The target is a bacterial DSBA-like thioredoxin domain-containing protein.

Target sequence: MLRVVVYGDFNCPYSCLASSRVDVLLNAGSAQVEWRAVEHDLTIPATGQAVSGDLEVTLDREITEIRSLLRPGERFPIRRPPLRPNTRSAILAFAAAAPEHSDELRRALFAALWFDGRDTGARTVLDELGAPVTDHDPAGVAGAWRDAWLGLERVLVPMLVLPDGYVSRGLGALARLADLADLAPPSRDPA

Starting nanobody binder, numbered sequentially along the chain: QVQLQESGGGLVQAGGSLRLSCKASGIISDFYFITWYRQAPGKERELVALINIFGDTYTVDSVKGRFTISRDNVQNTVYLEMNNLKPEDTAVYYCNAAYYYYDVDYWGQGTQVTVSS

Predicted complex (target, then binder):
Amino acid sequence: MLRVVVYGDFNCPYSCLASSRVDVLLNAGSAQVEWRAVEHDLTIPATGQAVSGDLEVTLDREITEIRSLLRPGERFPIRRPPLRPNTRSAILAFAAAAPEHSDELRRALFAALWFDGRDTGARTVLDELGAPVTDHDPAGVAGAWRDAWLGLERVLVPMLVLPDGYVSRGLGALARLADLADLAPPSRDPA
Amino acid sequence: QVQLQESGGGLVQAGGSLRLSCKASGIISDFYFITWYRQAPGKERELVALINIFGDTYTVDSVKGRFTISRDNVQNTVYLEMNNLKPEDTAVYYCNAAYYYYDVDYWGQGTQVTVSS
Repeated sequence: MLRVVVYGDFNCPYSCLASSRVDVLLNAGSAQVEWRAVEHDLTIPATGQAVSGDLEVTLDREITEIRSLLRPGERFPIRRPPLRPNTRSAILAFAAAAPEHSDELRRALFAALWFDGRDTGARTVLDELGAPVTDHDPAGVAGAWRDAWLGLERVLVPMLVLPDGYVSRGLGALARLADLADLAPPSRDPA
Repeated sequence: QVQLQESGGGLVQAGGSLRLSCKASGIISDFYFITWYRQAPGKERELVALINIFGDTYTVDSVKGRFTISRDNVQNTVYLEMNNLKPEDTAVYYCNAAYYYYDVDYWGQGTQVTVSS
């Protein structure tokens, strides 16, 4: 069985598409996926950032680009959220989750922001999602994910690491996940 | 192709100041992240400061309050203002500019900063 590692951040819309494609791959039963959550933009204040001005324009452009990357029949109806959360608390909660619940929590964290527009940086939201909210990483799991991620060449999100150590990055990672999930090939004009 | 050229390094006494520059041959406002890294002899390269496409900045705790990243989109230059320098800040400083999601980035060749005690 194919075993892959995916690095992503919960406030990244490209990571959200990677997460959707991971679910297709898992449901097919052809691979095991280890999701490792990382904080890719360290500039975001603890209270997050309201989506306005240049951030609004950039998110709209990114969502438009993501729609152009969808394969025939793929549905991914995300919406521009009202804020860009700091993901530190969500990452710590995800790192603390029991392994048997990690796929469910990954889906819930991405959906809360990208479908429901909720602030996944807020403790009340994390509590409502059933996340094991914590202020630190006592088992060192999130730290280990970050150290491994930073140890890869040209670090970004999403990233996909294959068993032989081959790394796909960004839009390349999204294309690779689509192929692994056996999604239809890209179409120029589906008529 | 974008070329990055760092300058402004040198020898300085502890407590002194330096301003590093990273001049790009292209438009810097198109890069999602521009980051200063440093690498001391025998150590791994470490992040020092970054500025995103919106102008938001981050500096690591060891230099917070002493180092400031900024950019000038007209001059296509990113700066690292370094104040109250310590011997621990001795390293080669590298500029990185990334389009990010397209898996495209560029590195400068580095500039040496040496802080004497």

Every structure and binding outcome described here is predicted by computation, not measured.

## Leu50 to Gly

What happens when the binder's Leu50, which rests against the target's Leu42 and Thr43 from CDR2, becomes Gly? The variant comes out far behind the starting design in the prediction, with no reliable placement on the target. Glycine has no side chain, so the mutation probably removes hydrophobic support for this target loop.

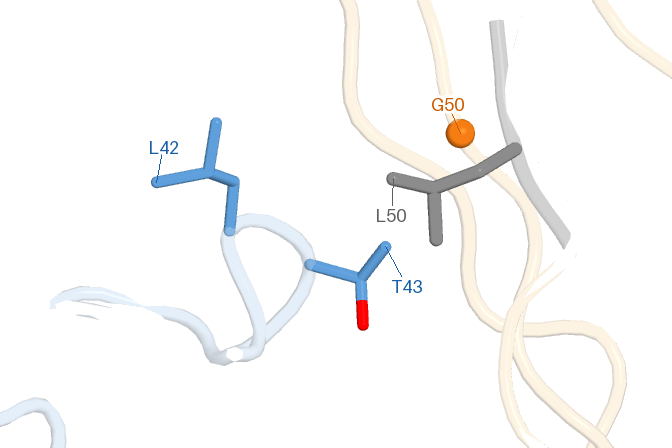
Leu50 to Gly beside target Leu42 and Thr43, with the old side chain gray, the new one orange and target residues blue. These views use one predicted model apiece and draw its polar contacts as dashes; the description keeps to bonds found in a majority of the models.

## Tyr100 to Asp

In CDR3, the binder's Tyr100 lies against target His40, Leu156 and Val157 and hydrogen-bonds to the Val157 backbone. How does Tyr100 to Asp fare? It is predicted to bind more weakly, so the starting design remains the baseline.

Asp100 gives up those contacts and sits near the target's negatively charged Glu62. Binder Tyr32 gains a hydrogen bond to target Asp41, while binder Tyr102 loses its bond to target Glu65. The short acid plausibly meets repulsion without reaching a compensating partner.

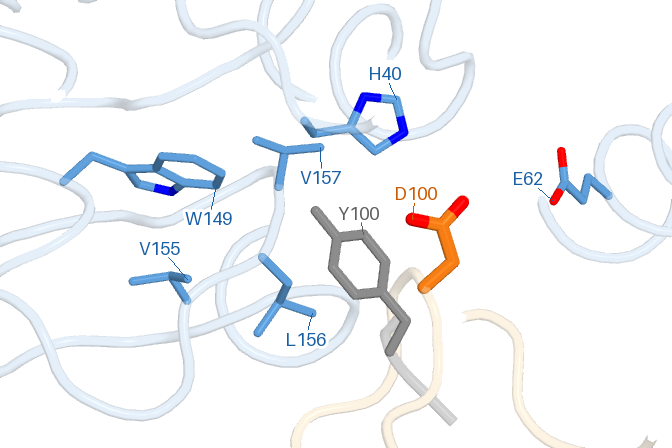
Tyr100 to Asp, with target residues including His40, Glu62, Leu156 and Val157.

## Tyr100 to Glu

What about Tyr100 to Glu, which replaces the same ring beside target His40, Leu156 and Val157 with a longer acid? This variant scores far above the baseline and takes its place.

Glu100 touches and hydrogen-bonds to target His40, despite lying near the like charges of target Asp41 and Glu62. Binder Tyr101 now leans on target His40 and Glu62 but loses its backbone bond to Leu171. Binder Tyr32 gains a bond to target Asp41, while binder Asn52 loses its own and binder Phe33 leaves target His40. One extra methylene may let Glu reach a position that Asp cannot, though the contacts do not fully explain so large a gain.

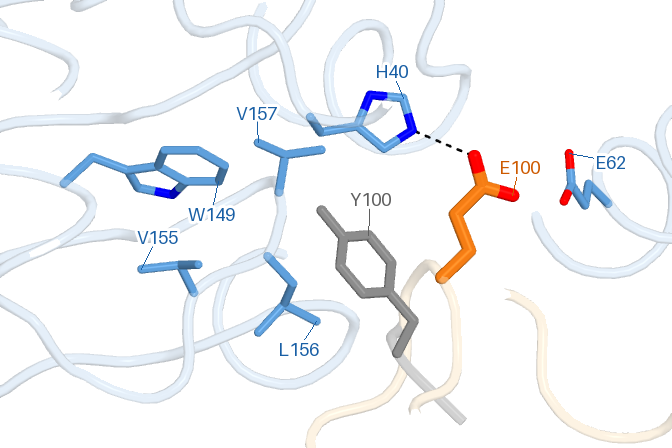
Tyr100 to Glu, with target residues including His40, Glu62, Leu156 and Val157.

## Asp56 to Ser and Tyr58 to Leu

Binder Asp56 touches target Thr43 and hydrogen-bonds to Gln49, and binder Tyr58 covers target Leu42 and Thr43. What do Asp56 to Ser and Tyr58 to Leu do together? The pair is expected to reduce affinity and is not kept.

Ser56 preserves the old contacts, and binder Asn52 regains its bond to target Asp41, but Leu58 reaches only target Leu42. Thinner coverage of the loop may be the cost, although the two mutations cannot be judged separately here.

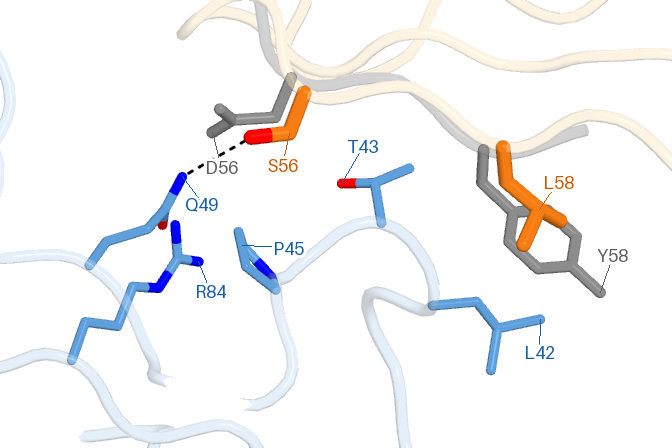
Asp56 to Ser and Tyr58 to Leu, with target residues including Leu42, Thr43 and Gln49.

## Phe54 to Ile

The binder's Phe54 sits against Asp54, Leu55 and Thr58 on a target helix. Does Phe54 to Ile make a difference? The variant scores about level with the baseline, which stays as it is.

Ile54 only grazes target Gln49, Asp54 and Arg84, while binder Phe33 recovers contact with target His40. The aromatic ring appears dispensable here.

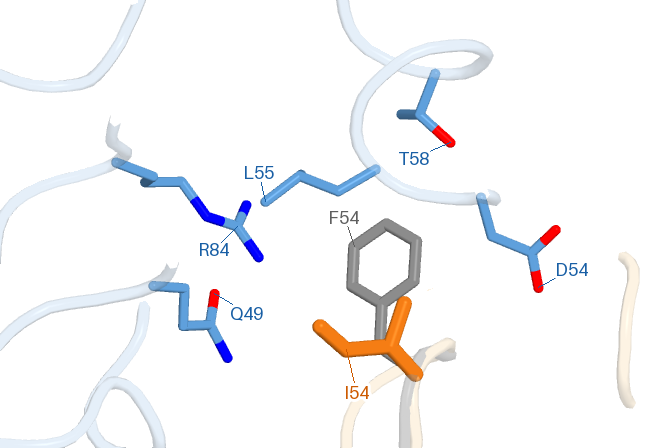
Phe54 to Ile, with target Gln49, Asp54, Leu55, Thr58 and Arg84.

## Tyr58 to Arg

How does the interface respond to Tyr58 to Arg, where the binder's ring covers target Leu42 and Thr43? The mutation is predicted to diminish binding sharply and is set aside.

Arg58 hydrogen-bonds to the target's Leu42 backbone and touches Thr43, but no longer nestles against Leu42. A flexible, charged chain is probably a poor substitute for a broad ring on this partly hydrophobic patch.

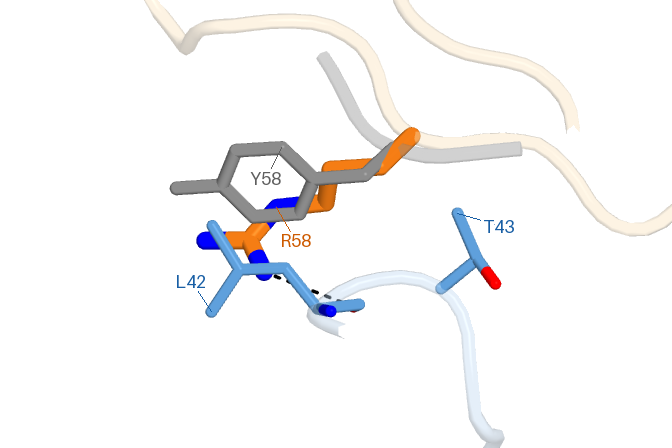
Tyr58 to Arg, with target Leu42 and Thr43.

## Glu100 to His

Binder Glu100 hydrogen-bonds to target His40 and lies near the acidic Asp41 and Glu62. What follows from Glu100 to His? The variant comes out behind in the prediction, and Glu100 stays.

His100 bonds to both target His40 and Glu62, which looks attractive in isolation. However, binder Tyr101 loses its hold on target His40 as it regains the backbone bond to Leu171, and binder Tyr32 loses its bond to target Asp41. These shifts may offset the local gain. Removing an apparent charge conflict need not improve a prediction.

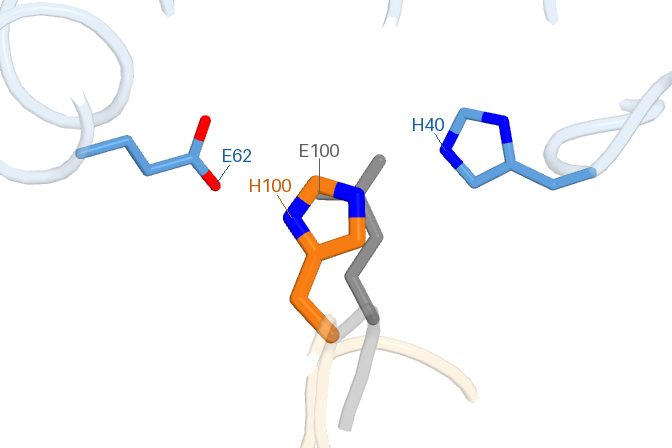
Glu100 to His, with target His40 and Glu62.

## Tyr101 to Trp

In CDR3, binder Tyr101 contacts target Cys12, Pro13, Tyr14, His40, Glu62 and Val157, with a hydrogen bond to His40. What does Tyr101 to Trp change? Predicted binding is essentially unchanged, and the baseline keeps Tyr101.

Trp101 touches the same residues and moves the hydrogen bond to target Glu62. The site seems to accept a larger ring without rewarding it.

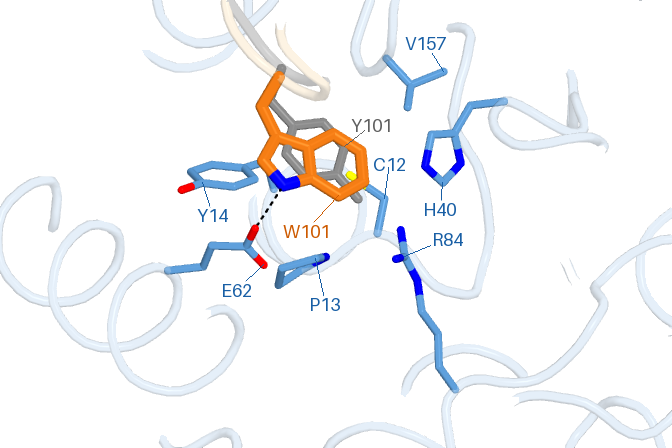
Tyr101 to Trp, with target residues including Cys12, Pro13, Tyr14, His40, Glu62 and Val157.

## Phe33 to Leu and Asp103 to Gly

Binder Phe33, in CDR1, leans on target Asp41. Binder Asp103, in CDR3, forms a salt bridge and a backbone hydrogen bond with target Arg154 and touches Arg169. What is the effect of Phe33 to Leu with Asp103 to Gly? The variant scores far below the baseline and is dropped.

Its position on the target becomes uncertain, so new contacts cannot be read. Losing the ring, the charge pair or both could be responsible.

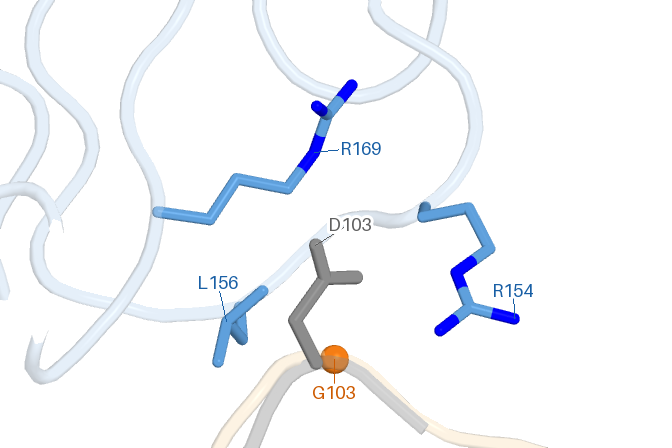
Asp103 to Gly, overlaid on the baseline's pose, with target Arg154, Leu156 and Arg169.

## Asp56 to Asn

Binder Asp56 meets target Thr43 and hydrogen-bonds to Gln49. How does Asp56 to Asn, similar in shape but uncharged, compare? It is expected to enhance affinity and becomes the baseline.

Asn56 keeps both contacts, and binder Asn52 regains its hydrogen bond to target Asp41. A neutral amide may suit a surface that carries the target's acidic Asp41 and Asp54. That regained bond also appeared with Ser56 and Leu58, so it is no guarantee of improvement.

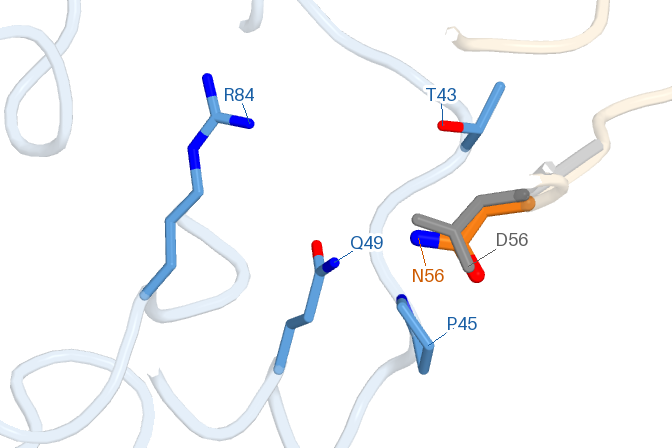
Asp56 to Asn, with target Thr43, Pro45, Gln49 and Arg84.

## Tyr32 to Asn and Asn52 to Asp

Binder Tyr32 hydrogen-bonds to target Asp41 and Arg84, and binder Asn52 to target Asp41 and Thr43. Where do Tyr32 to Asn and Asn52 to Asp lead? The variant is predicted to bind far more weakly and is discarded.

No dependable binding arrangement emerges. Asn32 may be too short to reach tyrosine's partners, and Asp52 would put a negative charge beside target Asp41, but neither effect is isolated.

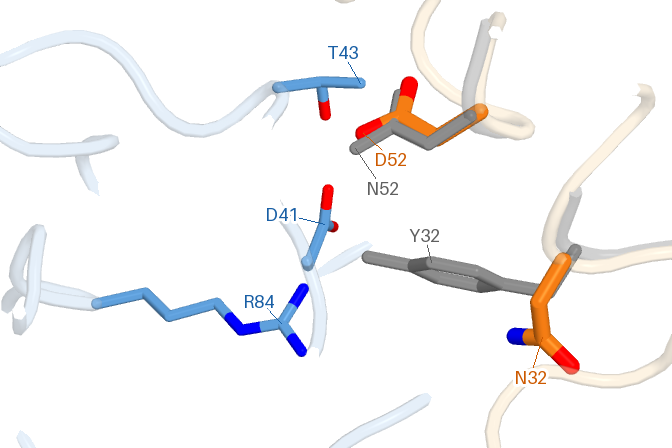
Tyr32 to Asn and Asn52 to Asp, overlaid on the baseline's pose, with target Asp41, Thr43 and Arg84.

## Tyr32 to Lys and Phe33 to Asn

Both binder Tyr32 and Phe33 rest on target Asp41, and Tyr32 also bonds to Asp41 and Arg84. What comes of Tyr32 to Lys with Phe33 to Asn? The pair falls far behind in the prediction, leaving the baseline intact.

The model cannot place this binder with confidence. Lysine could in principle pair with target Asp41, but it might also repel Arg84, and CDR1 loses two neighbouring rings at once.

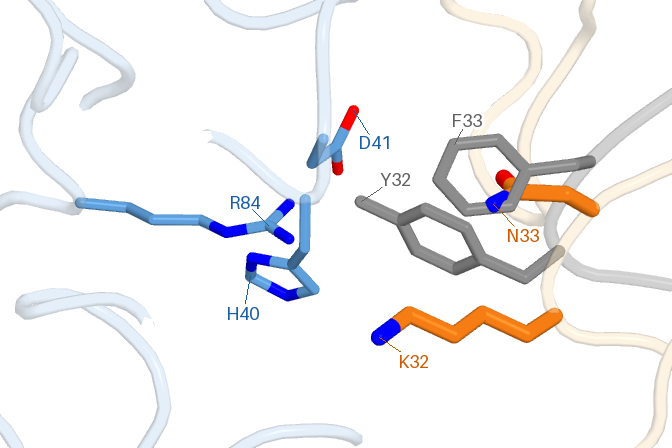
Tyr32 to Lys and Phe33 to Asn, with target His40, Asp41 and Arg84.

## Tyr58 to Thr

What does Tyr58 to Thr do at the binder's contact with target Leu42 and Thr43? It scores below the baseline, so Tyr58 is retained.

Thr58 still touches both residues, so the list of partners does not explain the drop. A small side chain probably buries less of them, which fits the results with Arg and, less directly, Leu.

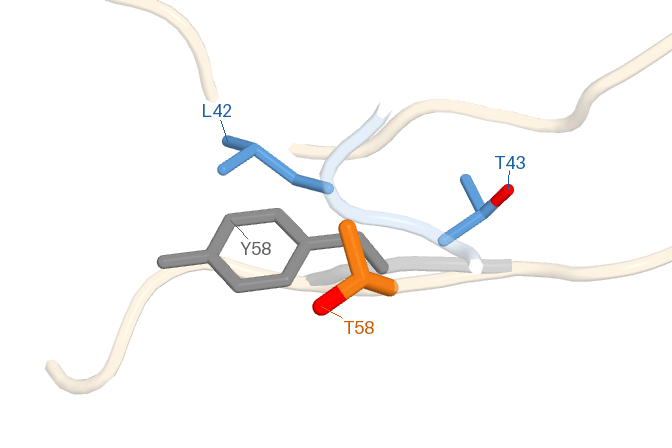
Tyr58 to Thr, with target Leu42 and Thr43.

## Phe33 to Gln

Binder Phe33 lies against target Asp41. How does Phe33 to Gln fare on its own? It is predicted to diminish binding greatly and is not adopted.

The docking is again unresolved, this time from a single mutation. Together with the paired Leu and Asn variants, this suggests that the ring supports the target's loop or the binder's own shape, even though its partner is charged.

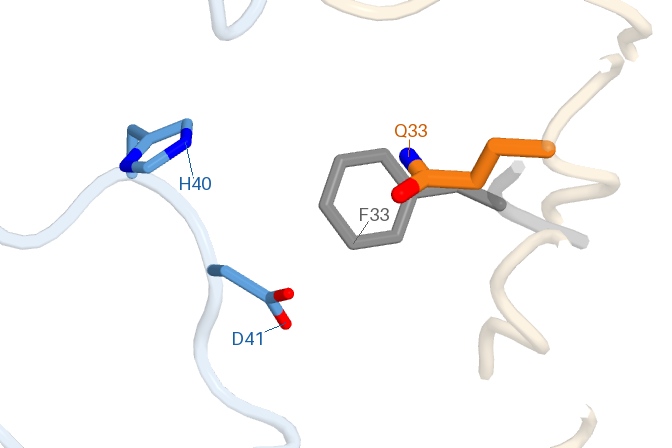
Phe33 to Gln, with target His40 and Asp41.

## Phe54 to Ile and Tyr101 to Val

Binder Phe54 now touches target Gln49, Asp54 and Leu55, while binder Tyr101 spans target Cys12, Pro13, Tyr14, His40, Glu62 and Val157. What results from Phe54 to Ile with Tyr101 to Val? The variant is predicted to bind more tightly, and both mutations enter the baseline.

Ile54 contacts target Asp54 and Leu55. Val101 fits against target Tyr14 and Leu171 and forms a backbone-to-backbone hydrogen bond with Leu171. Binder Glu100 trades its bond to target His40 for contact with Tyr14, binder Phe33 returns to target His40, and binder Tyr32 leaves target Asp41.

A compact side chain may let CDR3 settle closer to the target's Leu171. Ile54 alone made little difference on an earlier baseline, which points toward Val101, but Val101 is never tested alone.

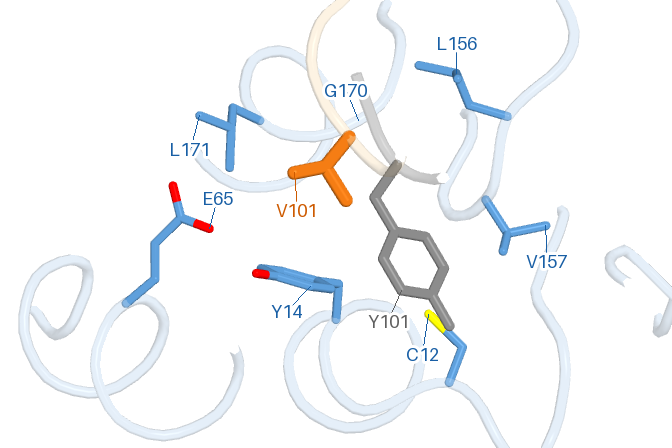
Tyr101 to Val, with target residues including Cys12, Tyr14, Val157 and Leu171.

## Asn52 to His and Ile54 to Met

Binder Asn52 hydrogen-bonds to target Asp41 and Thr43, and binder Ile54 touches target Asp54 and Leu55. What do Asn52 to His and Ile54 to Met bring? They are expected to reduce affinity and are not carried forward.

Met54 keeps the same partners. His52 bonds to target Asp41 and Arg84 but merely touches Thr43. The bulkier ring may fit this loop less well, though Met54 could share the cost.

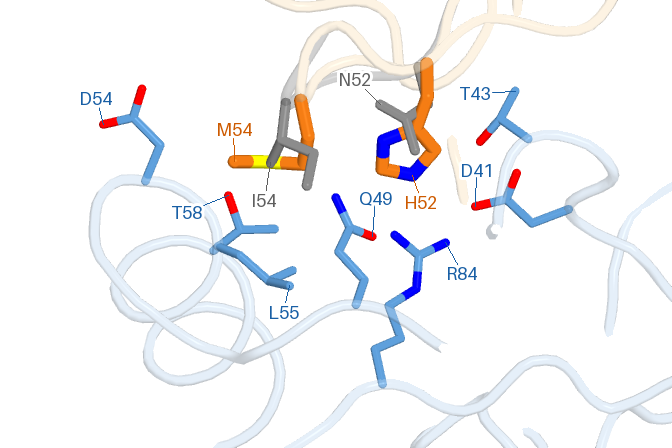
Asn52 to His and Ile54 to Met, with target residues including Asp41, Thr43, Asp54, Leu55 and Arg84.

## Asp103 to Gln

Binder Asp103 forms a salt bridge with target Arg154 and lies against Arg169. What happens with Asp103 to Gln? The variant scores far below the baseline, and Asp103 stays.

Gln103 still touches target Arg169, but the salt bridge is gone. Hydrogen bonds return from binder Tyr32 to target Asp41 and from binder Glu100 to target His40, without making up the loss. A negative charge beside these arginines is probably important.

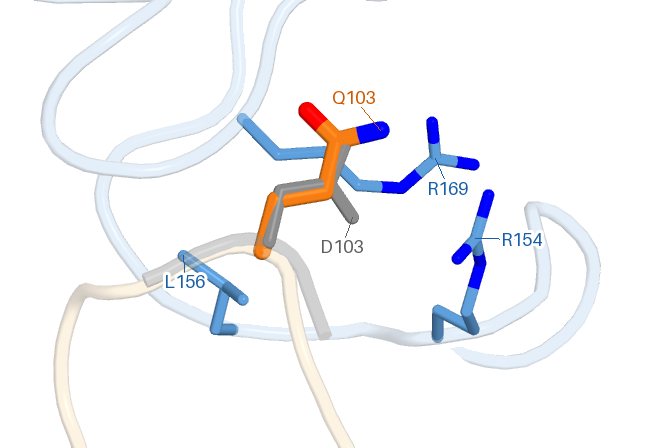
Asp103 to Gln, with target Arg154, Leu156 and Arg169.

## What the target favors

The best design carries Phe54 to Ile, Asp56 to Asn, Tyr100 to Glu and Tyr101 to Val. It comes out far ahead of the starting design in the prediction, with a confidently modelled interface.

Final sequence: QVQLQESGGGLVQAGGSLRLSCKASGIISDFYFITWYRQAPGKERELVALINIIGNTYTVDSVKGRFTISRDNVQNTVYLEMNNLKPEDTAVYYCNAAYEVYDVDYWGQGTQVTVSS

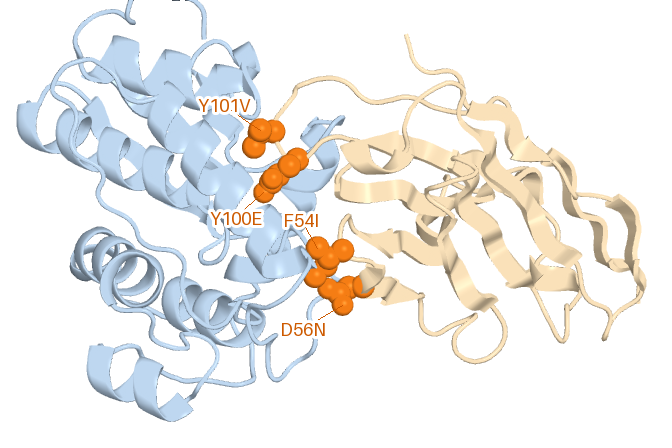
The final complex, with the target pale blue, the binder pale orange and side chains that differ from the start as orange spheres.

Along the target loop from His40 to Thr43, the predictions favor substantial hydrophobic and aromatic side chains: binder Phe33 against His40 and Asp41, and binder Leu50 and Tyr58 against Leu42 and Thr43. They favor neutral amides nearby, with binder Asn52 bonding to target Asp41 and Thr43, and binder Asn56 to target Gln49 and Arg84. Binder Tyr32 also bonds to Arg84, though it and Asn52 are changed only in pairs. Binder position 54 accepts either Phe or Ile.

In CDR3, the predictions favor Glu at 100 over Tyr, Asp or His, despite the nearby target Glu62. Position 101 needs no ring: alongside Ile54, Val suits target Tyr14 and Leu171. Binder Tyr102, never mutated, bonds to target Glu65, and binder Asp103 supplies the negative charge for target Arg154.

The changes the predictions disfavor most are stripping the side chain at binder position 50, replacing the CDR1 rings, putting Arg at 58 and neutralizing 103. New hydrogen bonds do not make up for the last two, so the favored designs keep both the loop coverage and the salt bridge.